Mutations in a minibinder against an Actinomycetes Nudix hydrolase domain

The target was a Nudix hydrolase domain-containing protein from Actinomycetes, and the sequence used may represent a single domain of it.

Target sequence: MKERVRAVLVTPNDTTLVIKRVRPGIDPYWVIVGGGVEESDATREEALLREVREEIAGDAEIVRLFHETENAKGEKEYFYLARIDTWDFDRRTGPEFARTDRGEYILEEVPLTAEAIANLNLLPREISTVLRQALDRGSLLAV

The site spanned several strands, neighbouring loops and part of a helix, and mixed hydrophobic side chains with charged, mostly acidic ones. A 65-residue minibinder lay against it with two helices.

Starting binder sequence: MPFDGMNIEELREFIRSVAREQWAANRQDDRNGGRKSPRSIELLALLKAAQARLREMRREARARQ

Structure prediction before any mutation:
């Protein structure tokens, strides 16, 4: 069974970083930075940090696991809250940019507010709901 | 630079304002077929510059503690 890890990244400026996907014939959608846990990863947390380094050349500090779900393929997905001070999308590494048939990946910095999250087609939709509820309650960044 | 002379809290507020403008510009680009407008490009460059300045100021403040 495959596991996936996702980082809800919070910057010092009350913004979050998400990946916009642009593919021919498909409306744009947004995803949380992350990917599959590999055999070489010692833990889910190490996989998360590796994915952040690969996808946005960033160094994150994990705050906590805040949500778990199962995707349509039956894979477990683990969503972590993490702080991030530095990143550089132009210096990203990872095999996916060598594939021209996958469309475009665009890093967006989005205000960390319920309104801004609601205006994205953020997938999976469950994470949009959970994030907006936590933001409305003021509980996302609490302990 | 428009943020010259700002303290850390002023700069954080400025960055949040630029991020809101960029968010709106990106959404307008989406409505216009997805092409990046000159405005969204300019706002991204401004955002990157302001964030770099904030990191420098926070590093300096930490070194004094």
């Amino acid at each position: 069974m495959k596991e996936r890890v996702r980082a809800v990244l919070v910057t010092p400026n009350d913004t979050t970083l998400v990946i916009k996907r642009v593919r021919p014939g498909i409306d744009p959608y947004w995803v949380i930075v992350g990917g599959g846990v590999e055999e070489s990863d010692a833990t889910r947390e190490e996989a998360l940090l590796r994915e952040v380094r690969e996808e946005i050349a960033g160094d994150a500090e994990i705050v906590r696991l805040f949500h778990e779900t199962e995707n349509a393929k039956g894979e477990k997905e683990y969503f972590y809250l993490a702080r991030i001070d530095t990143w550089d999308f132009d210096r990203r590494t990872g095999p996916e940019f060598a594939r021209t048939d996958r469309g475009e990946y665009i890093l967006e910095e989005v205000p960390l507010t319920a309104e801004a999250i609601a205006n994205l087609n953020l997938l999976p939709r469950e994470i949009s709901t959970v994030l907006r509820q936590a933001l409305d309650r003021g509980s996302l960044l609490a302990v | 630079m428009p943020f010259d002379g700002m303290n850390i809290e002023e700069l954080r507020e400025f960055i949040r304002s630029v991020a809101r403008e960029q968010w709106a510009a990106n959404r307008q680009d989406d409505r216009n077929g997805g092409r990046k407008s000159p405005r969204s490009i300019e706002l991204l460059a401004l955002l990157k510059a302001a964030q770099a300045r904030l990191r420098e100021m926070r590093r300096e403040a930490r070194a004094r503690q």

Each variant was made from the running best, initially the starting design. All structures and binding effects described here were computed, and confirming them would take experiments.

The first variant was R27S. On binder helix 1, R27 formed a salt bridge with target E108 and rested against target W30 and L120, close to the like charge of target K20. Predicted affinity fell sharply. No reliable binding pose emerged, plausibly because serine lacked both the charge and the reach of arginine.

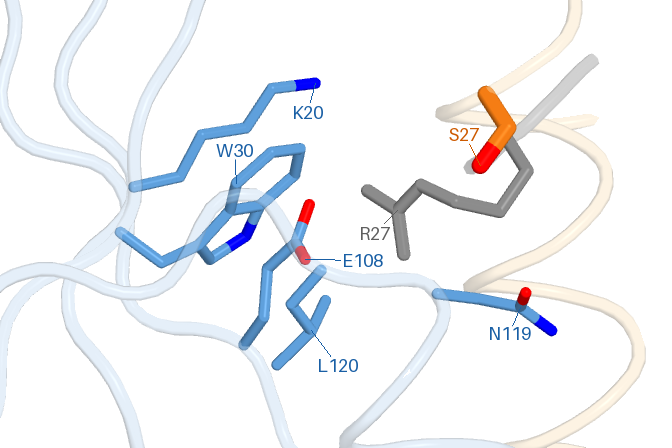
R27S near target K20, W30, E108 and L120, with the old side chain in gray, the new one in orange and target residues in blue. Only one of the repeated predictions is pictured each time, with dashes for its possible hydrogen bonds; the text goes by what most predictions agree on, which may be fewer bonds.

N26V changed the adjacent asparagine, which only grazed target E108. It was predicted to be strongly deleterious, and the complex could not be modelled with confidence. Valine's poor fit to helices may have contributed.

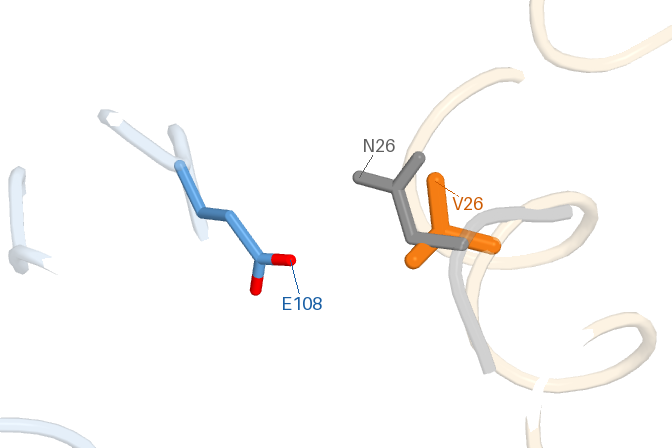
N26V beside target E108.

A19Q+N26V+K48R combined that valine with changes at binder A19, which brushed target T15 and P111, and at K48 on helix 2, which paired with target D90. The result was a large fall in predicted affinity, with no dependable pose. N26V had done this alone, so little could be learned about the other two mutations.

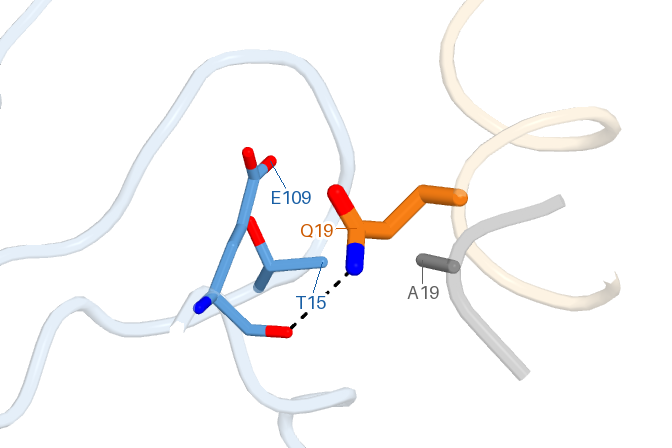
A19Q with target T15 and E109.

R12L replaced a helix 1 arginine that donated a hydrogen bond to the backbone of target P12. The mutation was predicted to be neutral and was not kept. Leucine made only glancing contact with target P12 and N13, and binder R27 lost its packing against target W30. Binder R16 took over the backbone hydrogen bond, which may have compensated.

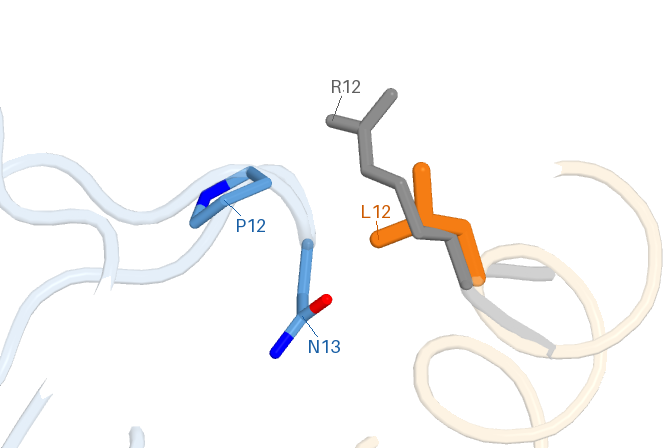
R12L near target P12 and N13, with the old binder laid onto the new pose.

R27K put a different cation in place of the arginine that contacted target E108, W30 and L120. Predicted affinity dropped steeply, leaving the binder's placement uncertain. Positive charge alone was apparently insufficient, perhaps because lysine could not reproduce the flat guanidinium group and its hydrogen-bond geometry.

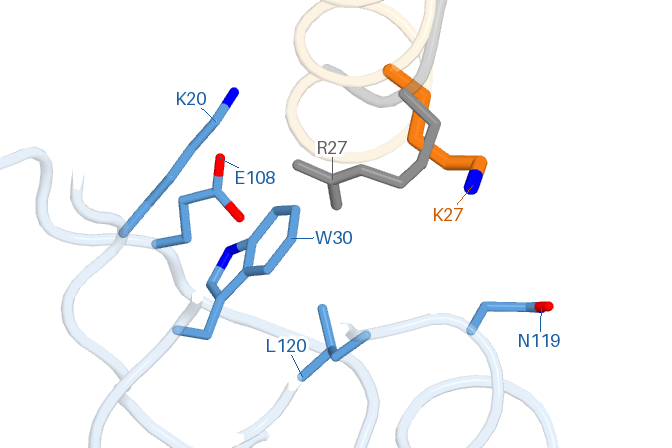
R27K among target K20, W30, E108 and L120.

A19F+Q28E+K48R altered the alanine near target T15 and P111, a helix 1 glutamine with no persistent target contact, and the lysine bridging to target D90. Together they were predicted to be highly deleterious. No trustworthy pose was obtained, and the loss could not be assigned to any one mutation.

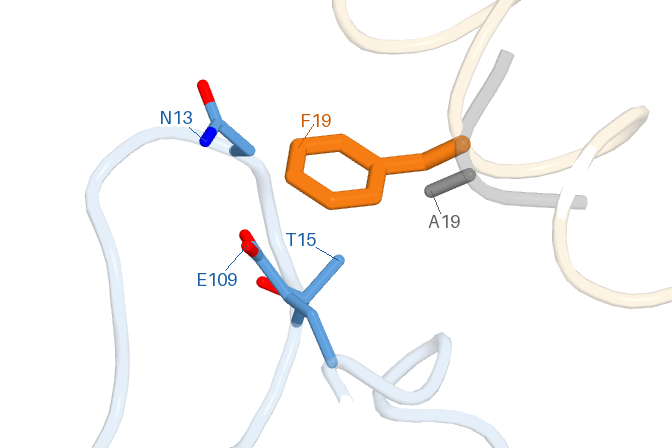
A19F with target N13, T15 and E109.

R27M placed a long, uncharged side chain where arginine had paired with target E108 and leaned on target W30 and L120. Predicted affinity fell far below that of the running best, and the binding mode was unresolved. Since serine, lysine and methionine all fared similarly, the position probably needed arginine's combination of length, shape and charge.

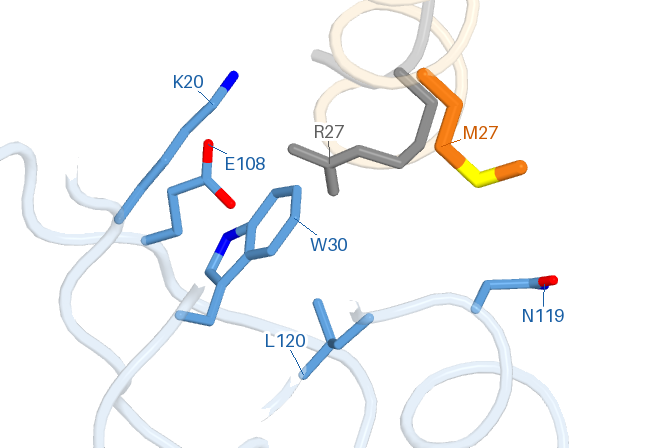
R27M among target K20, W30, E108 and L120.

A19F was next made alone, enlarging the residue that lightly touched target T15 and P111. This was predicted to be strongly deleterious. The ring packed against target N13, T15 and E109, but binder R16 lost its packing with target N13, binder W23 with target V110, and binder K48 no longer bridged to target D90. The added bulk likely kept the helices from seating as before.

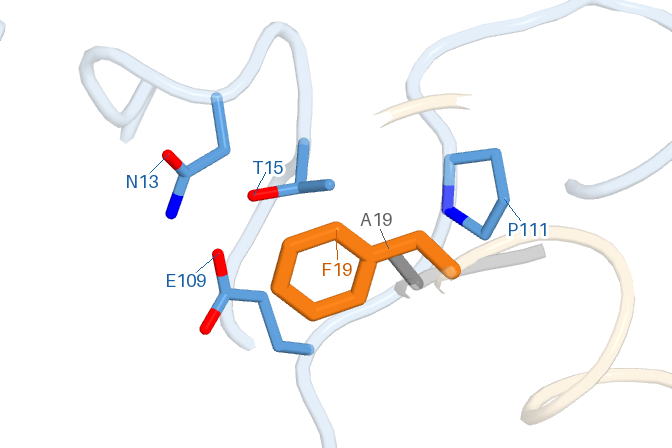
A19F with target N13, T15, E109 and P111.

I15A trimmed a helix 1 isoleucine that lay against target N13. Predicted affinity was essentially unchanged, and the mutation was not carried forward. Alanine scarcely reached N13, and binder R27 again lost its packing against target W30, suggesting that neither contact was essential.

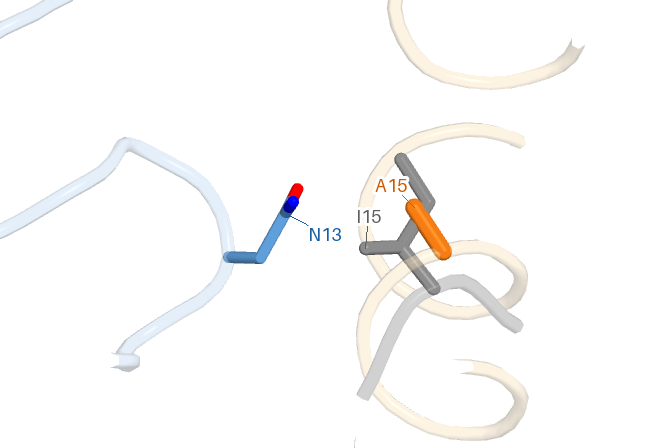
I15A beside target N13.

N26Q lengthened the amide side chain at the edge of target E108 by one methylene. A large drop in predicted affinity followed, with no well-defined pose. Glutamine suits helices, so helix preference could not account for both substitutions here, and the faint original contact did not explain the sensitivity either.

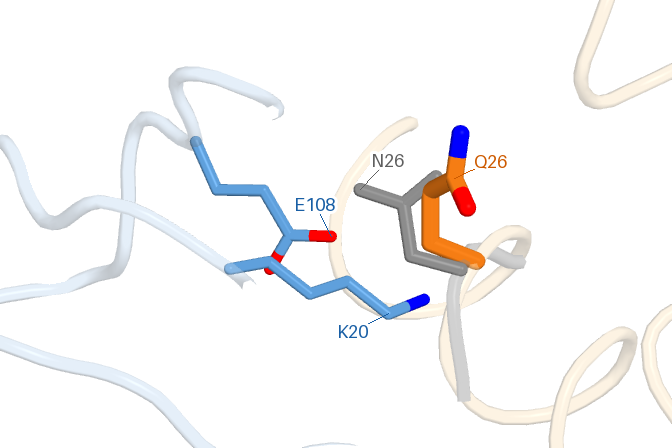
N26Q near target K20 and E108.

R12K+R27K+L47E changed the arginines that bonded to target P12 and E108, along with a helix 2 leucine resting on target E109. The combination was predicted to be severely deleterious and gave no credible pose. A glutamate beside E109 might have been repelled, but R27K alone had been enough for such a loss.

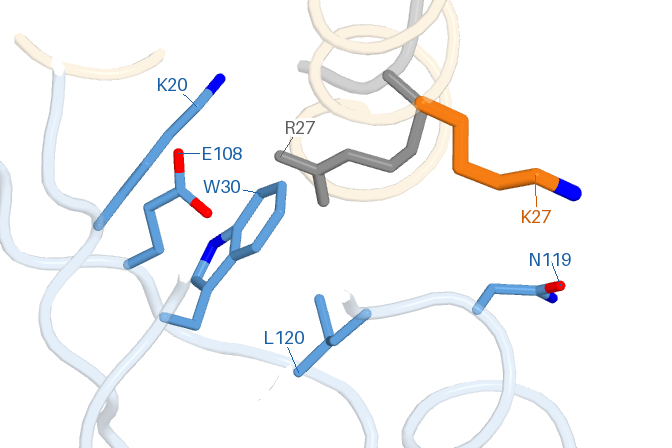
R27K with target K20, W30, E108, N119 and L120.

D30A removed the helix 1 carboxylate that formed a salt bridge with target K20. Predicted affinity fell, though less than with the mutations at binder R27. Alanine held no stable target contact, and the binder adopted a different pose. The aspartate may have fixed the helix in place while offsetting the positive charges of target K20 and binder R27.

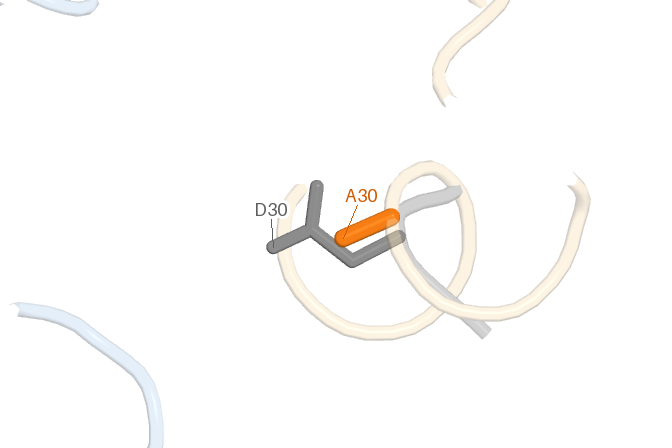
D30A with the old binder laid onto the new pose and no target residue close enough to be drawn.

R58W replaced a helix 2 arginine that packed against target P12 and paired with target D85. It was predicted to be neutral, so the starting design remained the running best. Tryptophan lay against both residues, and its broad surface may have made up for the lost salt bridge.

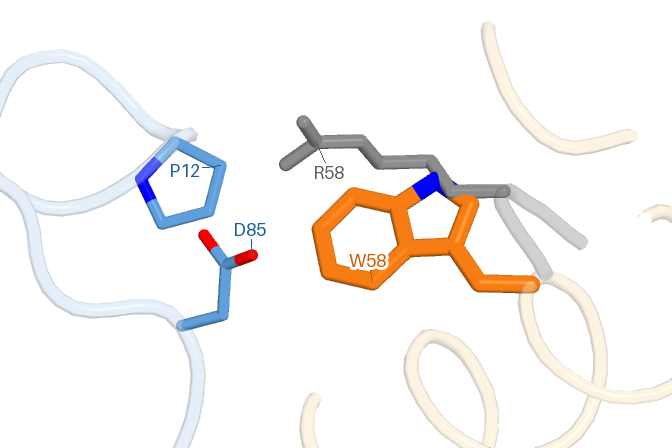
R58W with target P12 and D85.

L54F enlarged a helix 2 leucine that just reached target N13. Predicted affinity rose, and this variant became the running best. Phenylalanine packed against target P12, while binder R12 gained packing with target N13 and binder R62 formed a salt bridge with target D85. Aromatic rings sit well against proline, which, with those added contacts, could explain the gain.

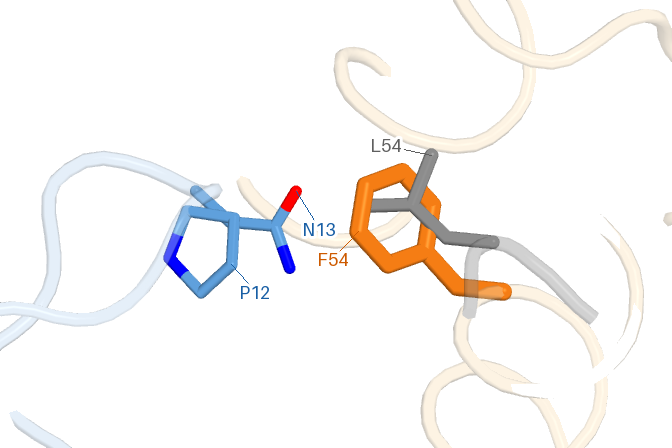
L54F near target P12 and N13.

Q51N, made on the L54F background, shortened a helix 2 glutamine that rested on target W87 and hydrogen-bonded to target E109. It was predicted to be beneficial and joined the running best. Asparagine kept both interactions and added a hydrogen bond to target N13, while binder W23 gained one to the backbone of target A116. The shorter amide seemed better placed to link N13 and E109.

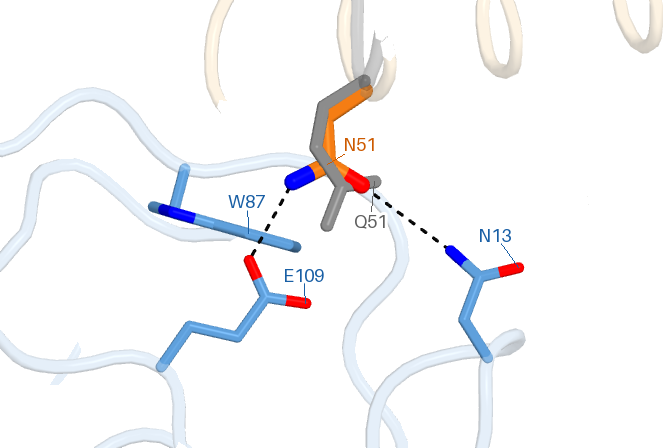
Q51N among target N13, W87 and E109.

Q22G+W23F+F54L was made on L54F+Q51N. Binder Q22 had skimmed target E109, and binder F54 had covered target P12. Binder W23 had contacted target P111, E115, A116 and N119, with its hydrogen bond to the A116 backbone. Predicted affinity rose, making this the running best. G22 had no lasting target contact, and the restored L54 only grazed target P12 and N13. F23 nestled against target V110, P111, A116, N119 and L120, and binder R16 gained packing with target D14. The smaller ring may have fitted this largely hydrophobic patch better despite losing the hydrogen bond, but no variant isolated its effect.

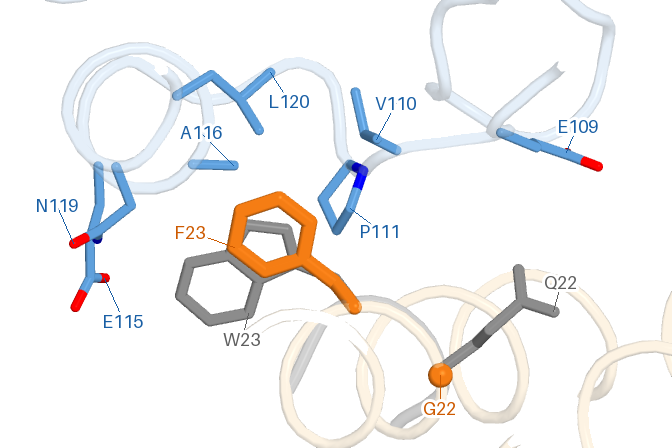
W23F and Q22G with target E109, V110, P111, E115, A116, N119 and L120.

The best design overall was Q22G+W23F+Q51N, with position 54 back at its original leucine. Its predicted affinity was far above that of the starting design, and its interface was modelled with confidence.

Final binder sequence: MPFDGMNIEELREFIRSVAREGFAANRQDDRNGGRKSPRSIELLALLKAANARLREMRREARARQ

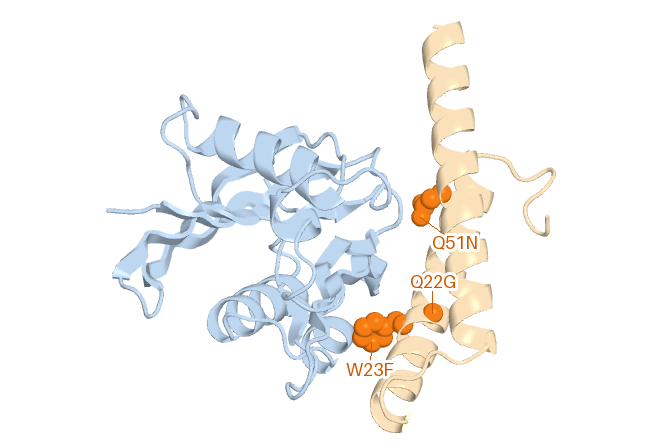
The final complex, with the target in pale blue, the binder in pale orange and side chains that differ from the start as orange spheres.

On binder helix 1, the predictions favored arginine at 27 to reach target E108 and L120, and aspartate at 30 to pair with target K20. The best design also placed phenylalanine at 23 against the patch around target V110, P111 and L120, although it arrived together with other mutations. On helix 2, the predictions favored the short amide of asparagine at 51, linking target N13 and E109 beside W87. Phenylalanine at 54 helped on its own but was not required, and binder positions 12, 15 and 58 each tolerated the single substitution tested alone. The changes predicted to be worth avoiding were replacing binder R27, even with lysine, removing the acid at 30, putting a bulky ring at 19, and exchanging N26 for valine or glutamine.